# Substitutions in a minibinder against a bacterial DUF2853 family protein

The target, a DUF2853 family protein: MTDWAADVKIYRPDADDAAIEGLLKTYRLVMTNRDSAYVAFSDPTELATVKTSFLQKKLGLTDSNEVLDAALAEVGETLKADRTKSRITVYYLLAEKFGKLDLFH

The starting binder, 93 residues long: SLNLFFERLASSFLRRRDRLRRRARQAGAEGLYTAATDKFDAMEDAYVKLDDNPSDAAVREFLEKFAEADTALRQLKRRVDRAVRRRRRRRRQ

Modelled complex:
């Protein structure tokens, strides 16, 4: 079993443990599928799905597409060295960036 | 266990959806791809509730959301299959 919490802590050693556990609970089903457990940043349909389903719907963000796309690009840069980018780590970094980690407590 | 069965249903759905992602884009069917994803998201929400408070009603709600997601995915697949058939006919001309 992959330790998705440990993956977040590679990038955030002092990560909010309650938020990580809340994300793992919320996304238990999508994380059961090996391919869906990762986000392909080279795929525009994947990024559009993250923007609509996570940023806009789950986080409730009303920011412009320009702002949301820039946030996705910045997370992609942070995770640049990872060939396979964990969905939980991507979501954690996005929620942190917009101050929304408390939604997952 | 029951949780493993529900997780396998979700995993099967995701594999079927993911196999259609490129072709959905090629067919101009991203709206149907998004709709199927939205139904899966509703199914995930039902699973969290079921996991928190198991009950027959929560199981029924989860299965209803799965059925809605499956219907949306079948609609996407029909659109993709139609587009594939049209491309095959054009290549033979």

The site on the target is mostly helical. It includes a hydrophobic patch at Y27, L29 and V30, an acidic area at D43 and E46, a helix face running from T45 to S53, and the basic residues K25, R28, K57 and K58. The binder covers it mainly with the first two of its three helices.

All structures and outcomes here are computed predictions, and real binding may differ. Each step makes one substitution in the parent, the best design so far.

## Step 1: R92G

Binder R92 sits at the end of helix 3 and has no stable contact with the target.

Q: Is the R92G variant predicted to bind more strongly or more weakly than the parent?

A: Neither; it is predicted to bind about equally, so the parent stays. Glycine makes no stable contact either, and the position is probably too remote to matter.

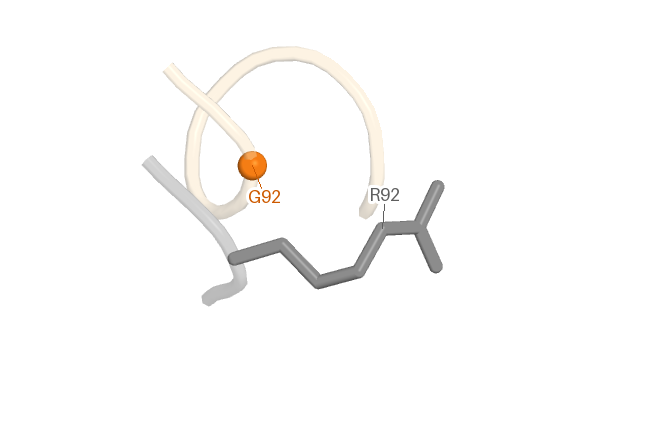
R92G, with the old side chain in gray and the new residue in orange; target residues, blue in close-ups, are too distant to appear here. In every panel, a dashed line is a polar contact in that particular model; only those that persist from model to model count as bonds in the text.

## Step 2: R15Q

Binder R15, on helix 1, only grazes target N33.

Q: Does R15Q leave predicted binding unchanged?

A: Yes, essentially, and the parent is kept. Glutamine grazes the same residue, which suggests that the positive charge adds little here.

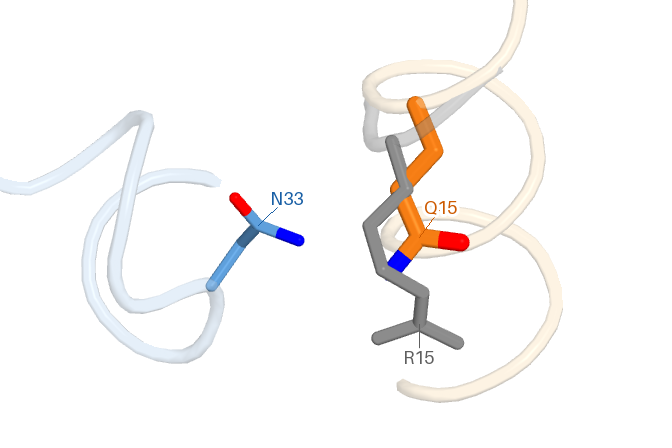
R15Q beside target N33.

## Step 3: Y33T

Binder Y33, on helix 2, rests against target T45.

Q: If we introduce Y33T, should we expect the binder to improve?

A: No, expect a decline. Threonine hardly reaches target T45, and binder F40 and E44 lose contact with target L29. The large ring, which the parent retains, probably spans a gap that a short side chain cannot.

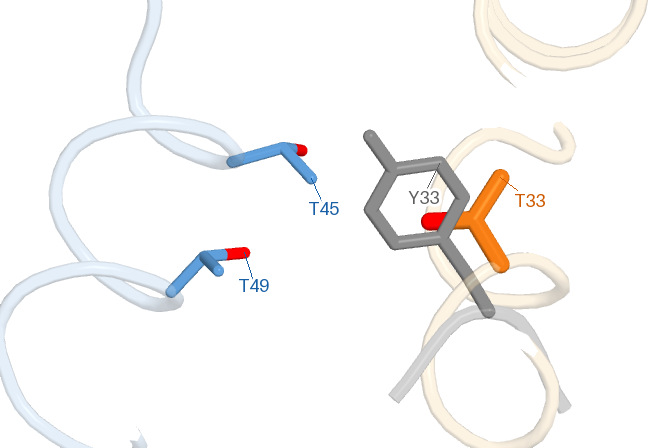
Y33T with target T45 and T49.

## Step 4: R21Y

Binder R21, on helix 1, forms salt bridges with target D43 and E46 and lies against target T45.

Q: What happens to predicted affinity when R21Y is introduced?

A: It falls sharply, and the substitution is dropped. Tyrosine touches target D43 and hydrogen bonds to it, but the salt bridges disappear, and binder Y33 loses contact with target T45. A neutral ring seems a poor replacement for a flexible, positive side chain in this acidic area.

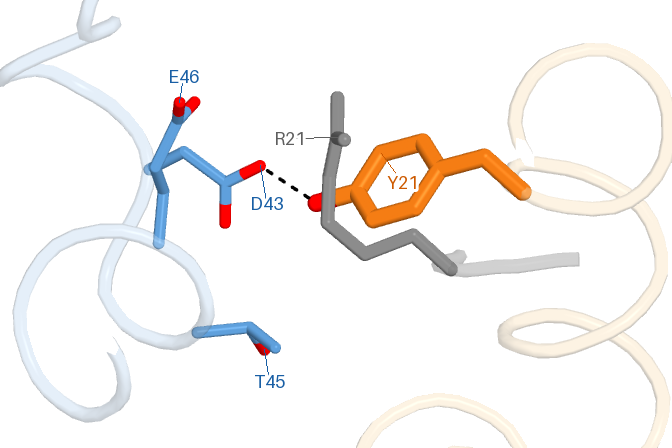
R21Y with target D43, T45 and E46.

## Step 5: E30A

Binder E30, on helix 2, has no lasting contact with the target.

Q: What does E30A do to the modelled strength of the complex?

A: Nothing notable, so the parent stays. Alanine brushes target T45. Hydrogen bonds from binder S11 to target N33 and from binder D18 to target S36 drop out, suggesting that neither is essential.

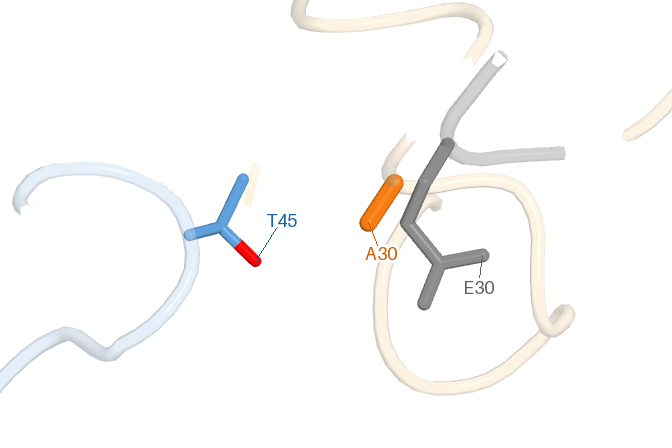
E30A near target T45.

## Step 6: D38S

Binder D38, on helix 2, lies against target K57 and forms a salt bridge with it.

Q: Would D38S be expected to make binding worse or better?

A: Neither, and the parent is kept. Serine gives up the salt bridge and only skims target K57. Surface ion pairs compete with water, which may explain why this one is dispensable.

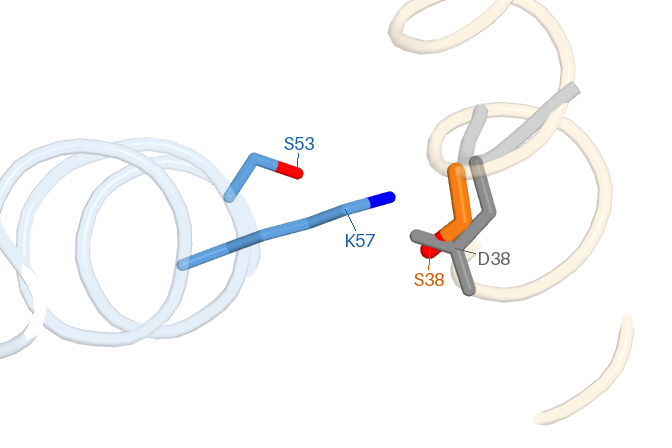
D38S with target S53 and K57.

## Step 7: E44Y

Binder E44, on helix 2, nestles against target Y27, L29 and V30 and hydrogen bonds to the backbone of V30.

Q: Which better describes the modelled E44Y variant, a stronger binder than the parent or a weaker one?

A: A much weaker one in the prediction, so it is discarded. The binder can no longer be placed reliably on the target, leaving its contacts unknown. The ring may be too bulky to fit where glutamate reaches the backbone.

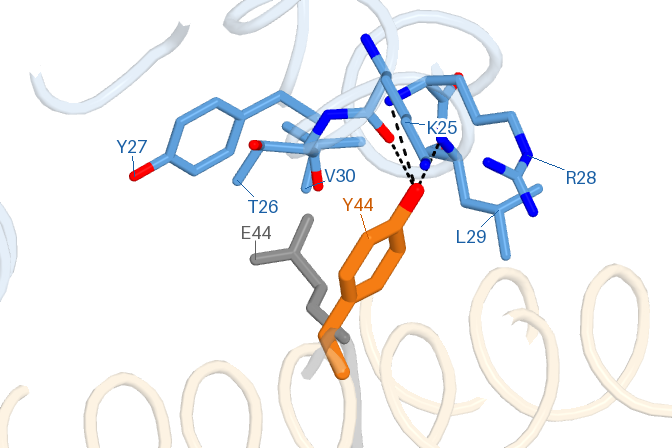
E44Y with target residues K25 through V30.

## Step 8: R21Q

Binder R21 still pairs with target D43 and E46 and touches target T45.

Q: Does R21Q leave predicted binding unchanged?

A: No, it goes down, and arginine stays. Glutamine keeps the contact with target T45 and hydrogen bonds to target D43, but cannot form salt bridges. Both neutral replacements fare worse, which points to the charge. Glutamine may cost less than tyrosine because it is slimmer and more flexible.

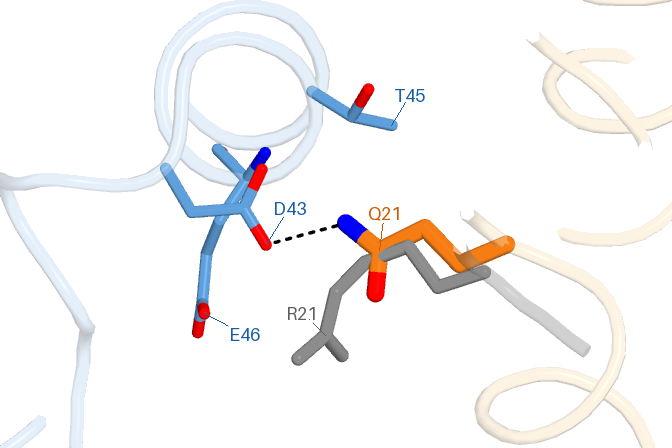
R21Q with target D43, T45 and E46.

## Step 9: D52E

Binder D52, on helix 2, forms a salt bridge with target K25.

Q: Should we expect D52E to improve the binder?

A: No, expect no meaningful change, so the parent stays. The longer glutamate keeps the charge but has no persistent partner. This ion pair, too, appears to contribute little.

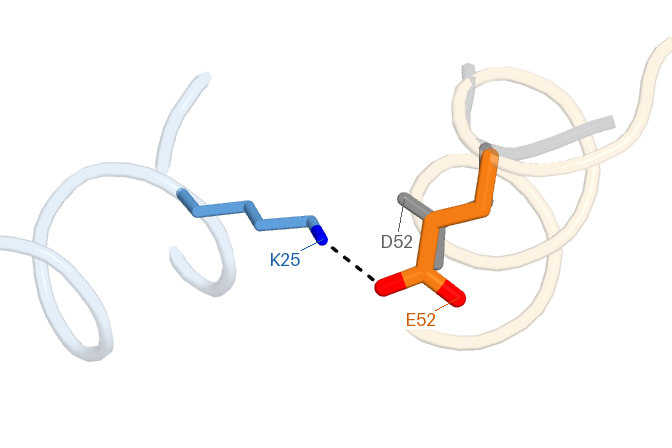
D52E near target K25.

## Step 10: L14I

Binder L14, on helix 1, sits against target V30 and N33.

Q: What happens to computed affinity with L14I?

A: It falls, and leucine is retained. Isoleucine touches the same residues plus target S36, but binder F40 loses contact with target L29 and V30. Branching close to the backbone may disturb the local fit. The contacts do not settle it, since R15Q loses the same F40 packing without penalty.

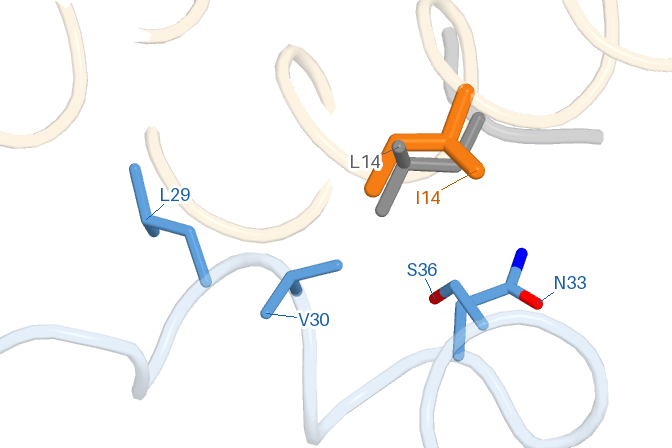
L14I with target L29, V30, N33 and S36.

## Step 11: E44F

Binder E44 lies among target Y27, L29 and V30, hydrogen bonded to the target backbone.

Q: What does E44F do to the predicted strength of the complex?

A: It weakens it greatly, so glutamate stays. As with tyrosine, no trustworthy binding arrangement emerges. The rings fare badly with or without a hydroxyl, so the likely cause is their bulk, the loss of the carboxylate, or both.

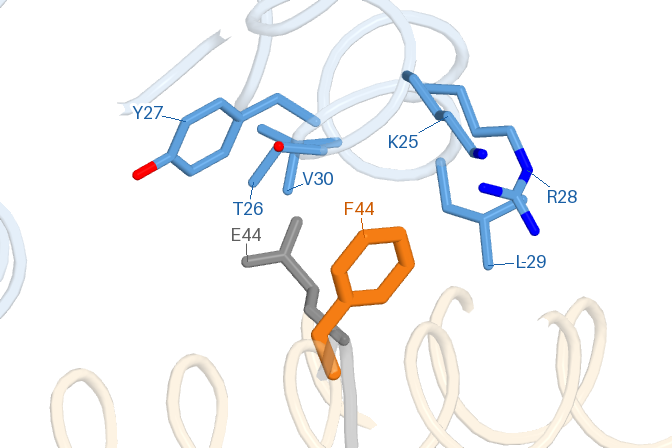
E44F with target residues K25 through V30.

## Step 12: F6I

Binder F6, early in helix 1, makes no consistent contact with the target.

Q: Hypothetically, would F6I make binding worse or better?

A: Neither is predicted, and the parent is kept. Isoleucine reaches target L29 while binder F62, on helix 3, loses touch with it. One hydrophobic contact may simply replace another.

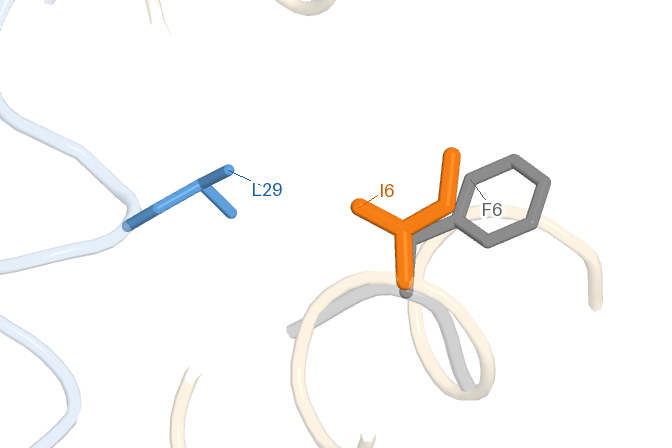
F6I beside target L29.

## Step 13: T34I

Binder T34, on helix 2, has no stable partner on the target.

Q: Is the T34I variant predicted to be a stronger binder than the parent, or a weaker one?

A: A stronger one in the prediction, and it becomes the new parent. Isoleucine settles against target A48 and T52, and nearby binder E30 gains a hydrogen bond to target T45. The larger, nonpolar side chain probably helps by covering methyl groups on this target helix.

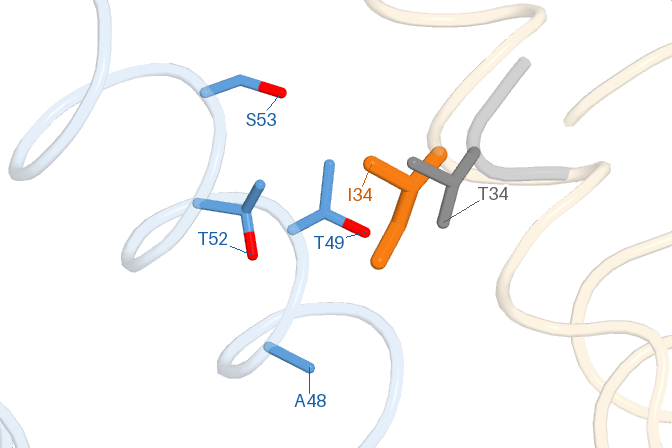
T34I with target A48, T49, T52 and S53.

## Step 14: Y47I

In the parent, which now carries T34I, binder Y47 on helix 2 lies against target R28 and L29.

Q: Does Y47I leave modelled binding unchanged?

A: No, it drops steeply, and tyrosine stays. Isoleucine scarcely reaches either residue, and binder A10 also loses contact with target L29. Hydrophobicity alone seems insufficient without the ring's length and broad face.

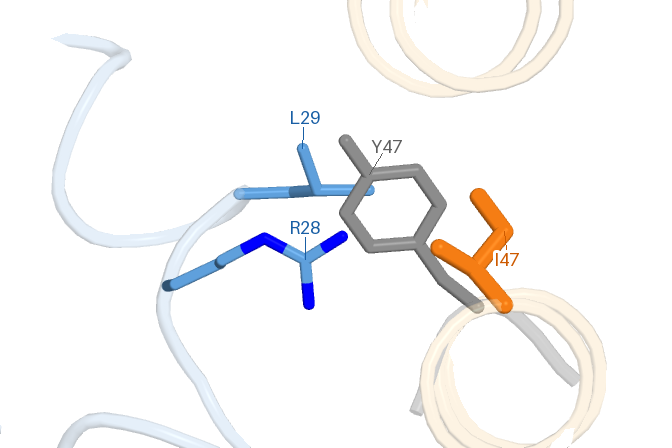
Y47I with target R28 and L29.

## Step 15: D51S

Binder D51, on helix 2, forms a salt bridge with target R28.

Q: If we introduce D51S, should we expect an improvement?

A: No, expect about the same binding, so the parent stays. Serine has no lasting target contact, which suggests that this is another expendable salt bridge.

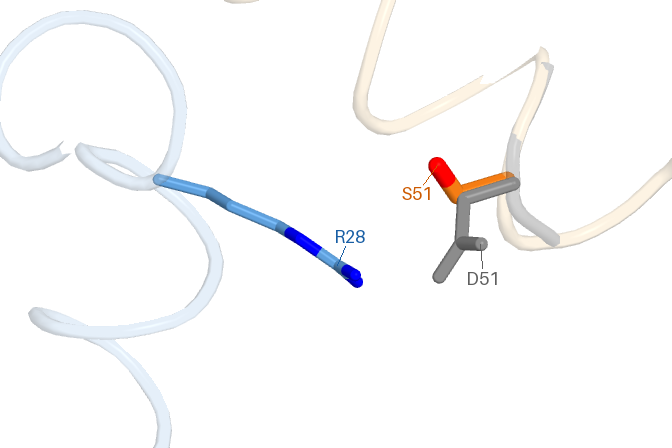
D51S near target R28.

## Step 16: D38L

In the current parent, binder D38 hydrogen bonds to target S53 instead of pairing with target K57.

Q: What happens to predicted affinity when D38L is introduced?

A: It rises, and the substitution is carried forward. Leucine rests against target S53, binder D41 takes over the hydrogen bond to that serine, and binder I34 extends its contact to target T49. Serine at position 38 made little difference, so the gain probably comes from nonpolar packing more than from removing the charge, although serine was tried before T34I.

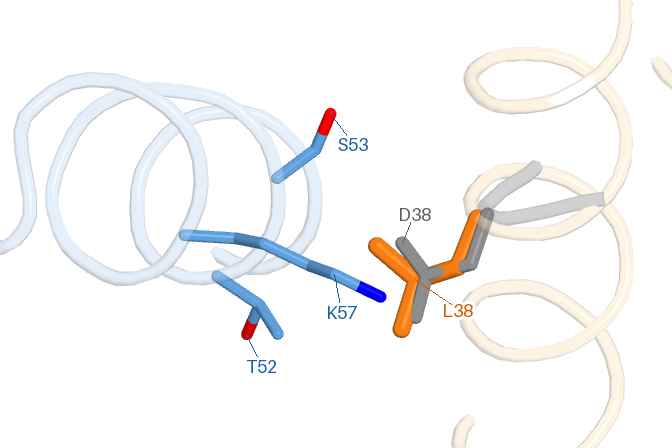
D38L with target T52, S53 and K57.

## The T34I/D38L design

The best design overall carries T34I/D38L. It is predicted to bind better than the starting design, and its interface is modelled with confidence.

Its sequence: SLNLFFERLASSFLRRRDRLRRRARQAGAEGLYIAATLKFDAMEDAYVKLDDNPSDAAVREFLEKFAEADTALRQLKRRVDRAVRRRRRRRRQ

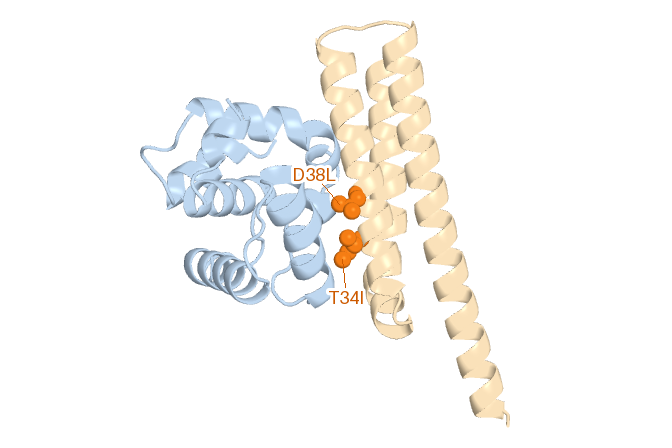
The whole final complex, with the target in pale blue, the binder in pale orange and the T34I/D38L side chains as orange spheres.

## What this target wants from a binder

Around target L29 and V30, the predictions favor a precise fit: a glutamate at binder position 44 that reaches the target backbone, a broad tyrosine ring at 47, and leucine over isoleucine at 14. Near target D43 and T45, they favor a positive arginine at binder position 21 and a long-reaching tyrosine at 33.

The predicted gains come from nonpolar side chains at binder positions 34 and 38, which cover the target helix from A48 to S53. The salt bridges to target K25, R28 and K57 each look optional when removed one at a time.

In the binder, the predictions argue against aromatic rings at 44, neutral residues at 21, and shorter, branched side chains in place of Y33 or Y47.